Nanobody variants against the SinR regulator from Brevundimonas

The target was the HTH-type transcriptional regulator SinR from Brevundimonas, possibly a single domain of it: MSNEPTPADLFTAAVGDRVREWREAVNQSRAELAGSAGISVGYLGKIERGKAAATITTIQAIAVALGASVSELLDVEGEGLGLAAKTASKPSDA

The starting binder was a nanobody (VHH), numbered sequentially along its chain: QVQLQESGGGLVQAGGSLRLSCAASGNTFSSRIMGWYRQAPGKEREFVAAISSLGITNYADSVKGRFTISRDNAKNTVYLQMNSLKPEDTAVYYCASFPKKYWGQGTQVTVSS

Folding the sequences together gives this model.
């Protein structure tokens, strides 16, 4: 079965990586962040692995717990994901 | 990209103080998490302190009460004020910037007994 990531899948994974990077940068465990953000450790784990697309309010709770703004957690455009203008792609034949 | 340059390391006697600086390049400094890590010979690099874009600080237990991280967004600089230094604080100290984890080259801190 083909499992090619969509642009939404790539964005979700990049945001998850961003959450994990910020959590590690402020030296919090997943349990500590999940507790502070009011979510389960398992759900945070899925978010960090890109296996759950967090709601806006969940992202806001995570941002508050990390001392970051929502915009800073969601700024993944420089990750090479093509989210700015050309996230949809057809392979280059060149 | 982000380039980081640490300074302020040196040799100091136990009980003394040092202030490390880390100058960052780039126009996104104020929106980044900045941190200090250290690596003693033969050991893994370990977390020392971090400061979020909103100014929230966090510290390793071993340095709480002795070290203070701060930032000056106008100068694109993060600082680590290290007081009451102990020989076990001897390490190369690295500045780090997040996201996309960028590292400086490190500055040596040596605390003699």
């Amino acid at each position: 079965m083909s499992n090619e990531p969509t642009p939404a899948d790539l964005f979700t994974a990049a945001v998850g990586d961003r959450v994990r990077e910020w959590r590690e940068a402020v030296n919090q465990s997943r349990a500590e962040l999940a507790g502070s953000a009011g979510i389960s450790v398992g759900y945070l784990g899925k978010i960090e692995r890109g296996k759950a697309a967090a709601t806006i309010t969940t992202i806001q709770a995570i941002a508050v717990a990390l001392g970051a703004s929502v915009s800073e957690l969601l700024d993944v455009e420089g990750e090479g994901l093509g989210l700015a203008a050309k996230t949809a792609s057809k392979p280059s034949d060149a | 990209q982000v380039q980081l340059q640490e300074s302020g390391g040196g040799l100091v006697q136990a009980g003394g103080s040092l202030r490390l600086s880390c100058a960052a390049s780039g126009n996104t400094f104020s929106s980044r998490i900045m941190g200090w890590y250290r690596q003693a010979p033969g050991k893994e690099r370990e977390f020392v302190a971090a400061i979020s874009s909103l100014g929230i600080t966090n510290y390793a237990d071993s340095v709480k009460g002795r070290f203070t991280i701060s930032r000056d967004n106008a100068k694109n600089t993060v600082y680590l004020q290290m007081n009451s230094l102990k020989p076990e604080d001897t390490a190369v100290y690295y500045c780090a910037s997040f996201p996309k984890k960028y590292w400086g080259q490190g500055t040596q801190v040596t605390v003699s007994s």

All structures and outcomes here were computed, and none was measured in an experiment.

The first variant carried Ser52Glu in CDR2, where the serine only grazed the target's Gly67. It was disfavored by the calculation. The model could not place it reliably, so its contacts were unknown, but a longer, negatively charged side chain may have been crowded here or repelled by the target's Glu72. The starting design remained the parent.

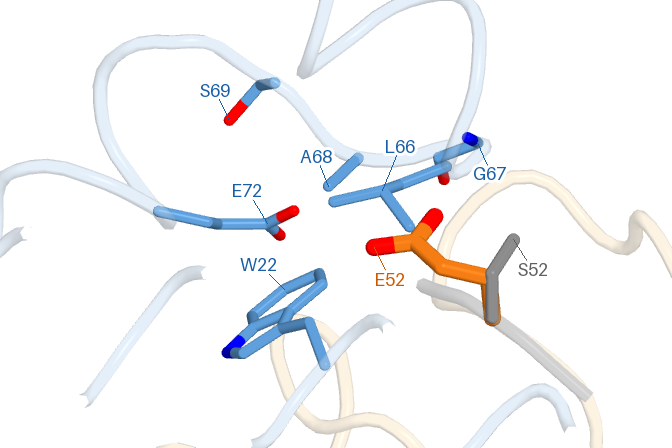
Ser52Glu on the parent's pose near target Trp22, Gly67 and Glu72, with the old side chain gray, the new one orange and target residues blue. Dashes in these pictures mark polar contacts in a single prediction; a bond that most other predictions lack is treated as absent in the text.

The next variant combined Ser53Arg in CDR2 with Phe98Trp in CDR3. Ser53 had hydrogen-bonded to the target's Glu72, and Phe98 had rested on its Ala25. Predicted affinity rose, and this variant became the parent. In a shifted pose, Arg53 formed a salt bridge with target Glu21 while lying against the like-charged Arg18, and Trp98 covered target Glu24 as well as Ala25. The binder's Ile33 gained contact with target Glu21 and its Ala50 with Trp22, while its Ile56 drew away from Gly67. Charge pairing and a broader ring could both have helped, but their contributions could not be separated.

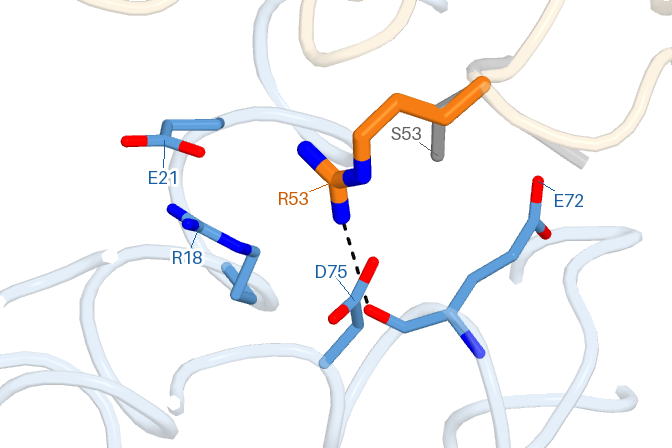
Ser53Arg near target Arg18, Glu21, Glu72 and Asp75, with the old binder laid onto the new pose.

Ser52Asn and Trp98Leu were then tried together. In the new parent, Ser52 touched the target's Trp22 and hydrogen-bonded to its Glu72, while Trp98 lay across Glu24 and Ala25. The pair was computed to be strongly unfavorable and was dropped. No dependable binding mode emerged. Crowding at position 52 and lost surface at position 98 were both plausible causes.

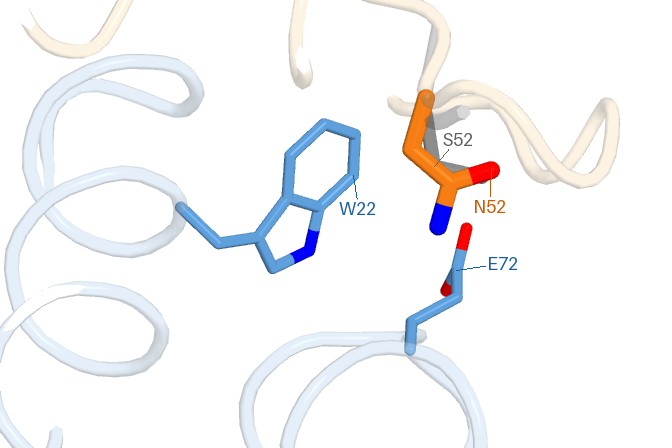
Ser52Asn on the parent's pose, beside target Trp22 and Glu72.

Trp98Leu was also made alone, replacing the ring that covered target Glu24 and Ala25. Predicted affinity fell sharply, again with no trustworthy pose, and Trp98 stayed. Leucine is hydrophobic too, so this stretch of helix seemed to need the reach or flat face of an aromatic ring. This mutation was enough to account for the previous result, leaving the effect of Asn52 unknown.

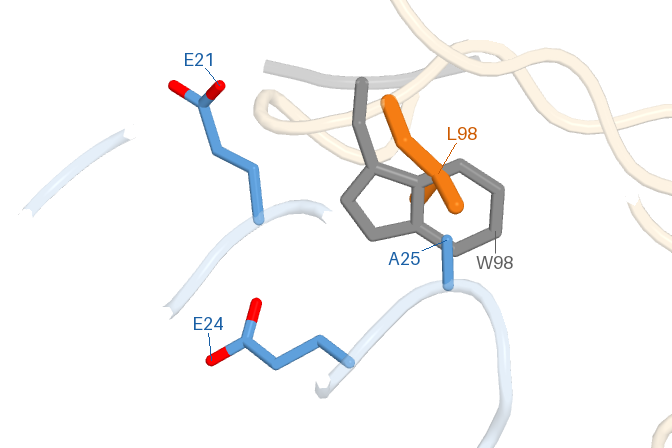
Trp98Leu on the parent's pose, facing target Glu21, Glu24 and Ala25.

Leu54Lys changed a CDR2 residue that only brushed the target's Ser71 and Glu72. The calculation was essentially indifferent, and the parent was kept. Lys54 reached target Asp75 and formed a salt bridge with it. At an exposed edge, such a pair may barely repay the cost of shedding water and fixing a flexible side chain.

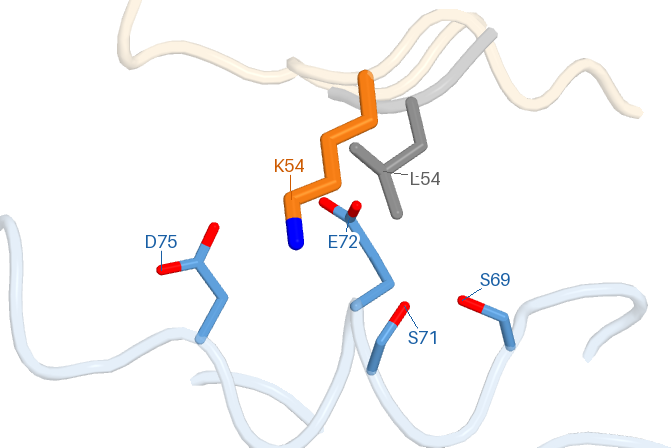
Leu54Lys with target Ser69, Ser71, Glu72 and Asp75.

Arg53Ser came with Leu54Pro, replacing the arginine that met target Arg18 and Glu21 and the leucine that skimmed Ser71 and Glu72. This variant was much less likely to bind, by the model, and was set aside. Its position on the target was uncertain. Serine could not preserve the salt bridge, and proline removes a backbone NH and restricts the loop, so either might have been responsible.

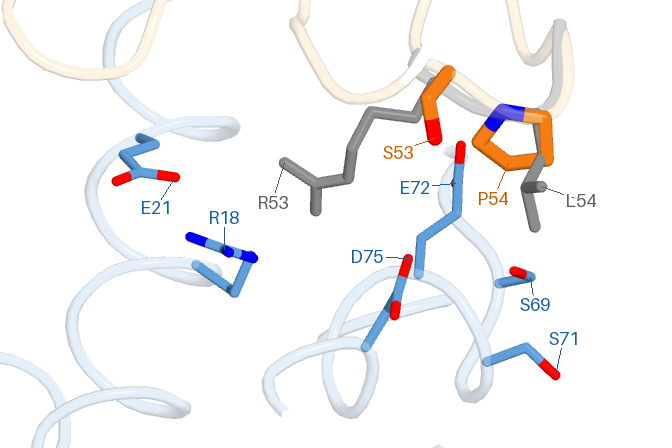
Arg53Ser and Leu54Pro on the parent's pose, near target Arg18, Glu21, Glu72 and Asp75.

In CDR3, Pro99Phe replaced a proline that sat against the target's Glu21. The calculation strongly disfavored it, and the proline was retained. With no settled pose to inspect, the cause could only be inferred: proline may have held the short loop in a shape that presented the neighboring Trp98, and a bulky ring may have fitted poorly among the target's charged side chains.

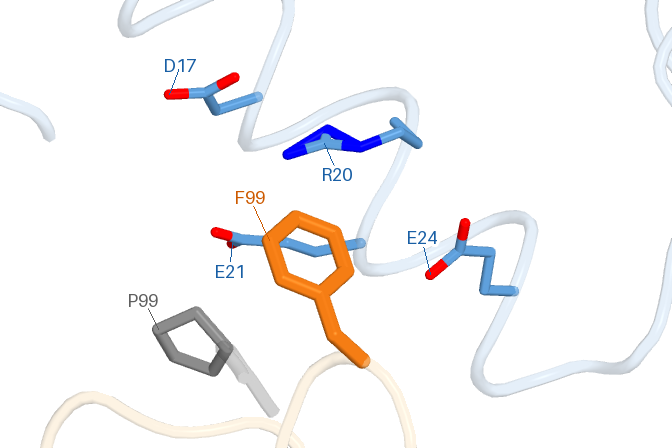
Pro99Phe on the parent's pose, near target Asp17, Arg20, Glu21 and Glu24.

Another variant paired Gly55Gln with Pro99Arg. Gly55, in CDR2, had no consistent contact with the target, whereas Pro99 touched its Glu21. Predicted affinity dropped steeply, and neither mutation was kept. The model found no convincing arrangement, even though arginine might seem suited to nearby acidic residues. Glycine and proline both have unusual backbone preferences, so either loop could have been distorted.

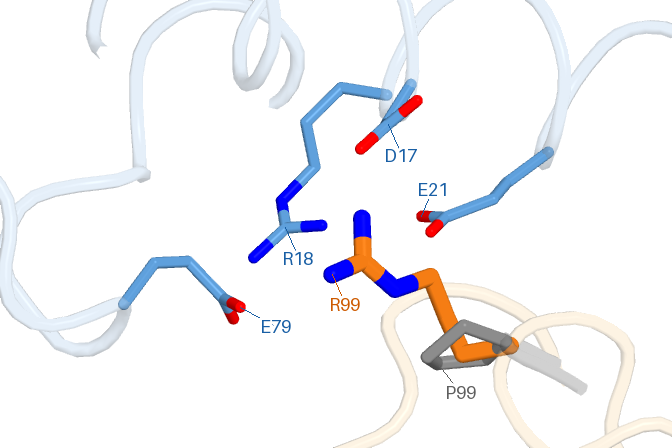
Pro99Arg on the parent's pose, with target Asp17, Arg18, Glu21 and Glu79.

Arg53Thr and Leu54Ile altered the arginine paired with target Glu21 and the leucine loosely adjoining Ser71 and Glu72. The combination was computed to be unfavorable, leaving the parent in place. Thr53 hydrogen-bonded to target Asp75, and Ile54 made only glancing contact with Ser71, Glu72 and Asp75. A short neutral side chain was probably a poor substitute for arginine on this acidic surface, although the isoleucine may have contributed.

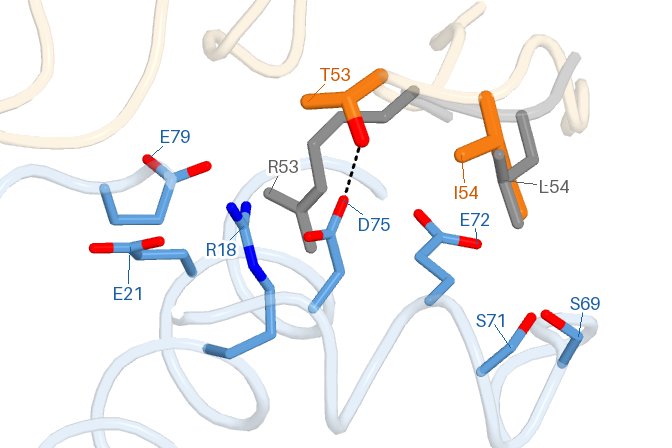
Arg53Thr and Leu54Ile among target Arg18, Glu21, Ser71, Glu72 and Asp75.

Ile56Thr changed a CDR2 side chain that lay only lightly against the target's Trp22, Gly67 and Glu72. The variant was favored by the calculation and became the parent. Thr56 hydrogen-bonded to target Glu72. Threonine keeps isoleucine's branched shape near the backbone, so the gain likely came from replacing underused hydrophobic surface with a hydroxyl that suited the carboxylate.

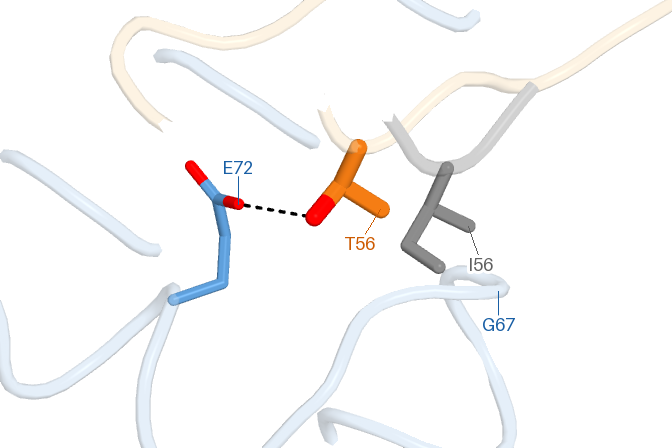
Ile56Thr beside target Gly67 and Glu72.

On this parent, Pro99Gln replaced the proline contacting target Glu21. By the model, binding became far less likely, and the mutation was discarded. Gln99 held no lasting contact with the target. The binder's Arg32 moved in beside target Arg18 and formed a salt bridge with Glu21, while its Arg53 moved off Arg18. The framework residue Tyr37 lost its hydrogen bond to the backbone of target Glu24 and its contact with Asn27. These distant changes suggested that proline helped set the seating of the whole binder.

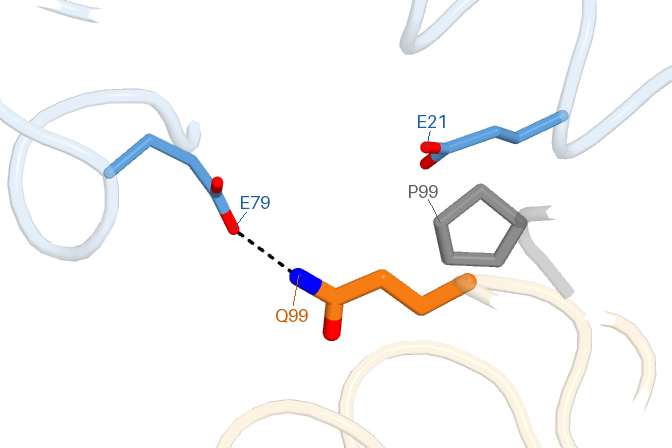
Pro99Gln with target Glu21 and Glu79.

Ala50His and Thr56Arg were introduced together in CDR2. Ala50 had nestled against the target's Trp22, and Thr56 had hydrogen-bonded to its Glu72. The calculation weighed heavily against the pair, and the parent stood. No reliable complex was predicted. Histidine may have been too large for the space beside the tryptophan, or arginine too long to take over threonine's close interaction.

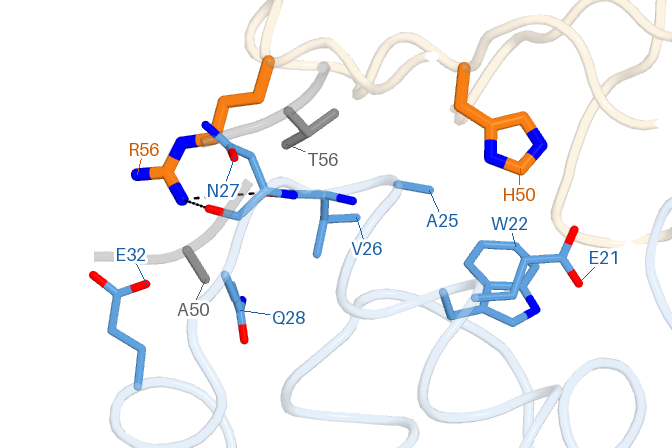
Thr56Arg and Ala50His with target residues including Glu21, Trp22, Ala25 and Val26.

Thr56Lys was combined with Asn58Phe. Thr56 had bonded to target Glu72, while Asn58, also in CDR2, had touched target Val26 and hydrogen-bonded to the backbone of Leu66. Predicted affinity fell a long way, and both mutations were dropped. The binding mode was unresolved. Phenylalanine could not supply asparagine's hydrogen bond, and lysine put a long chain where a compact one had fitted, but neither effect was isolated.

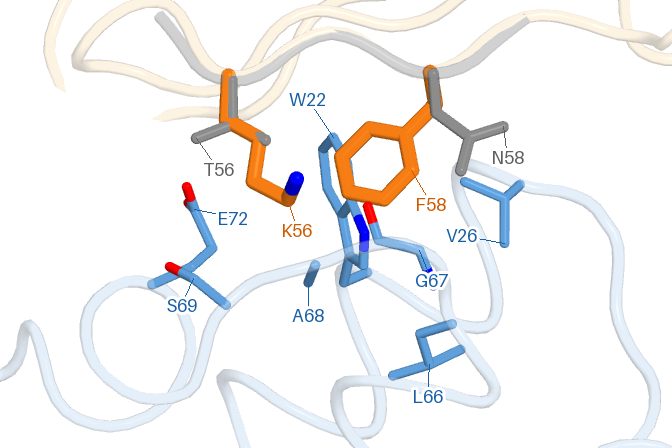
Asn58Phe and Thr56Lys on the parent's pose, near target Val26, Leu66, Gly67 and Glu72.

Ile51Asp changed a CDR2 residue with only marginal contact to the target's Trp22. It was computed to be highly unfavorable and was not kept. Asp51 made no stable contact with the target. The binder's Ala50 left Trp22 and its Arg53 left Arg18, while Leu54, Asn58 and Trp98 gained contacts with target Ser71, the Gly67 backbone and Glu21, respectively. Those changes did not readily explain the loss. This position usually faces the nanobody core, so a charge there may have unsettled the base of the loop.

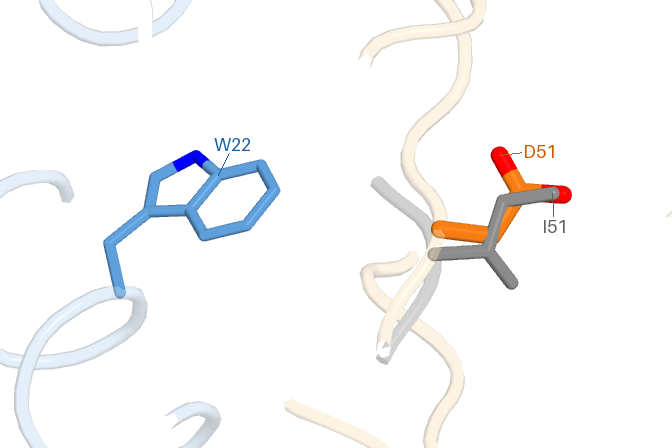
Ile51Asp near target Trp22.

Thr57Tyr enlarged a CDR2 residue that just reached the target's Gly67. The model rated this variant less likely to bind, so threonine stayed. Tyr57 only skimmed target Trp22 and Gly67. The ring found no substantial partner, but the contacts did not show why it was detrimental.

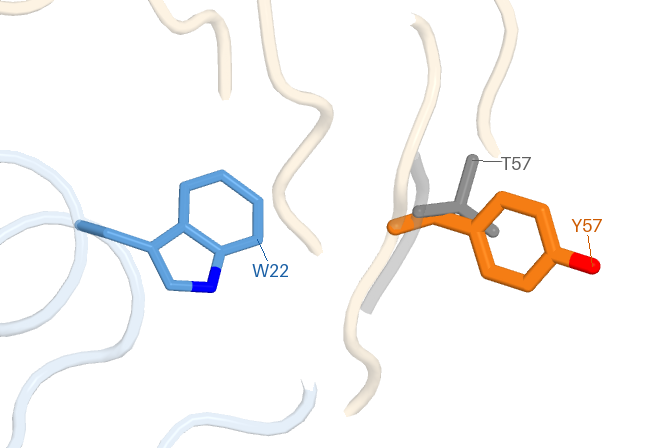
Thr57Tyr near target Trp22.

Ala50Trp and Pro99Arg replaced the small residues that lay against target Trp22 and Glu21, respectively. The variant was strongly disfavored by the calculation and was abandoned. It could not be positioned with any certainty. Tryptophan may have overfilled the space at position 50, but every variant lacking Pro99 had fared badly, so that mutation could have sufficed.

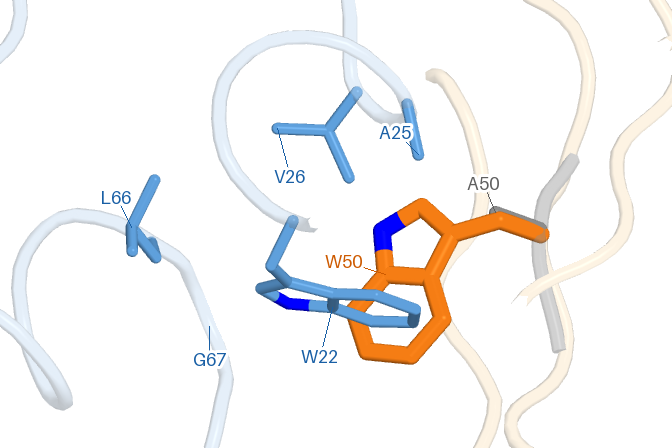
Ala50Trp on the parent's pose, with target Trp22, Ala25, Val26, Leu66 and Gly67.

Ile33Val in CDR1 was paired with Trp98Phe. Ile33 had leaned on the target's Glu21 and Trp22, and Trp98 on its Glu24 and Ala25. Predicted affinity fell, and the parent was unchanged. Val33 kept only a faint contact with target Ala25, and Phe98 touched Ala25 without reaching Glu24. Both smaller side chains covered less of the helix, which probably explained the decline, though their shares were unknown.

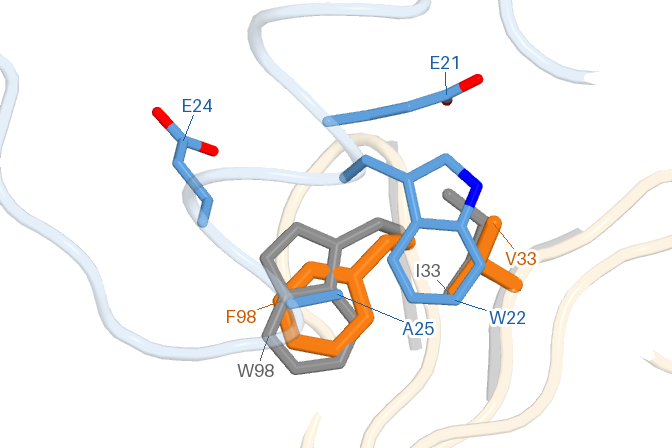
Trp98Phe and Ile33Val opposite target Glu21, Trp22, Glu24 and Ala25.

Ser52Gly removed a side chain that had contacted the target's Trp22 and hydrogen-bonded to its Glu72. The mutation was computed to be strongly favorable and was carried forward. Gly52 itself made only slight contact with those residues, and the binder's Ala50 lost contact with Trp22. However, the backbones of binder Arg53 and Leu54 now hydrogen-bonded to Glu72, and Leu54 settled against target Ser71. Glycine probably gave CDR2 the room or flexibility to close around the carboxylate, consistent with the poor showing of the larger glutamate at this position.

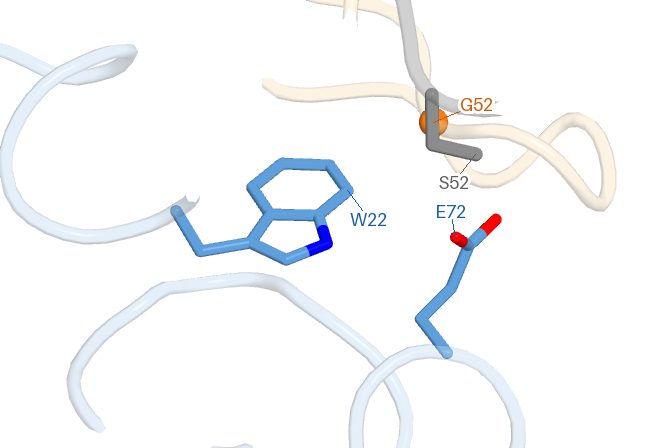
Ser52Gly beside target Trp22 and Glu72.

That variant was the best overall, with a confidently modelled interface and far higher predicted affinity than the starting design. It carried Ser52Gly, Ser53Arg, Ile56Thr and Phe98Trp: QVQLQESGGGLVQAGGSLRLSCAASGNTFSSRIMGWYRQAPGKEREFVAAIGRLGTTNYADSVKGRFTISRDNAKNTVYLQMNSLKPEDTAVYYCASWPKKYWGQGTQVTVSS

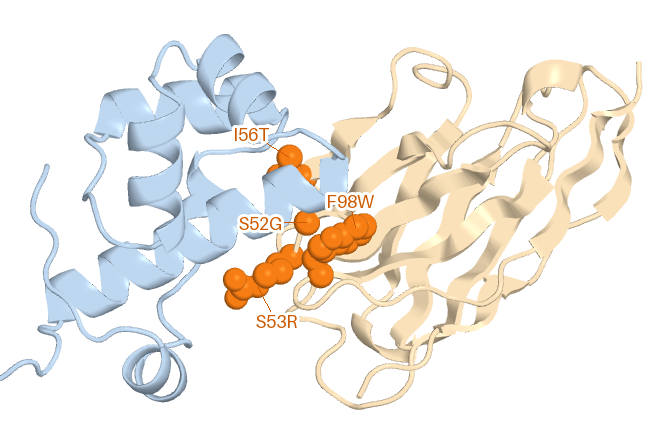
The whole final complex, with the target pale blue, the binder pale orange and side chains differing from the start shown as orange spheres.

Taken together, the predictions favored a CDR2 that wrapped the target's Glu72 in backbone hydrogen bonds from binder residues 53 through 56. This went with glycine at 52 and a compact hydroxyl side chain at 56, where threonine bonded to target Ser69 and Glu72 and touched Ala68. Arginine at 53 suited the acidic surroundings, ending in a salt bridge with target Asp75 instead of Glu21 despite remaining near Arg18, although it was never tested alone. Leu54 lay along target Ser71, Glu72 and Asp75, and lysine there had offered no advantage in an earlier parent.

Along the target helix from Glu21 to Val26, the predictions favored close coverage by nonpolar side chains: isoleucine at binder position 33 against Glu21 and Trp22, a large aromatic at 98 over Glu24 and Ala25, and proline at 99 against Glu21. The binder's Asn58 touched target Val26 and bonded to the Leu66 backbone. Two framework residues that were never varied also took part, with Phe47 on target Ala25 and Val26, and Tyr37 bonding to the backbone of Glu24, Ala25 and Asn27.

The calculations argued against replacing Pro99, shrinking Trp98 to leucine, placing an acidic residue at 51 or 52, and putting tyrosine at 57. Bulky residues at 50 and 58 and long basic ones at 56 were also suspect, though seen only in double mutants. New salt bridges did not by themselves raise predicted affinity, and the model chiefly rewarded a close fit to the helix and well-placed hydrogen-bond donors around the target's Glu72.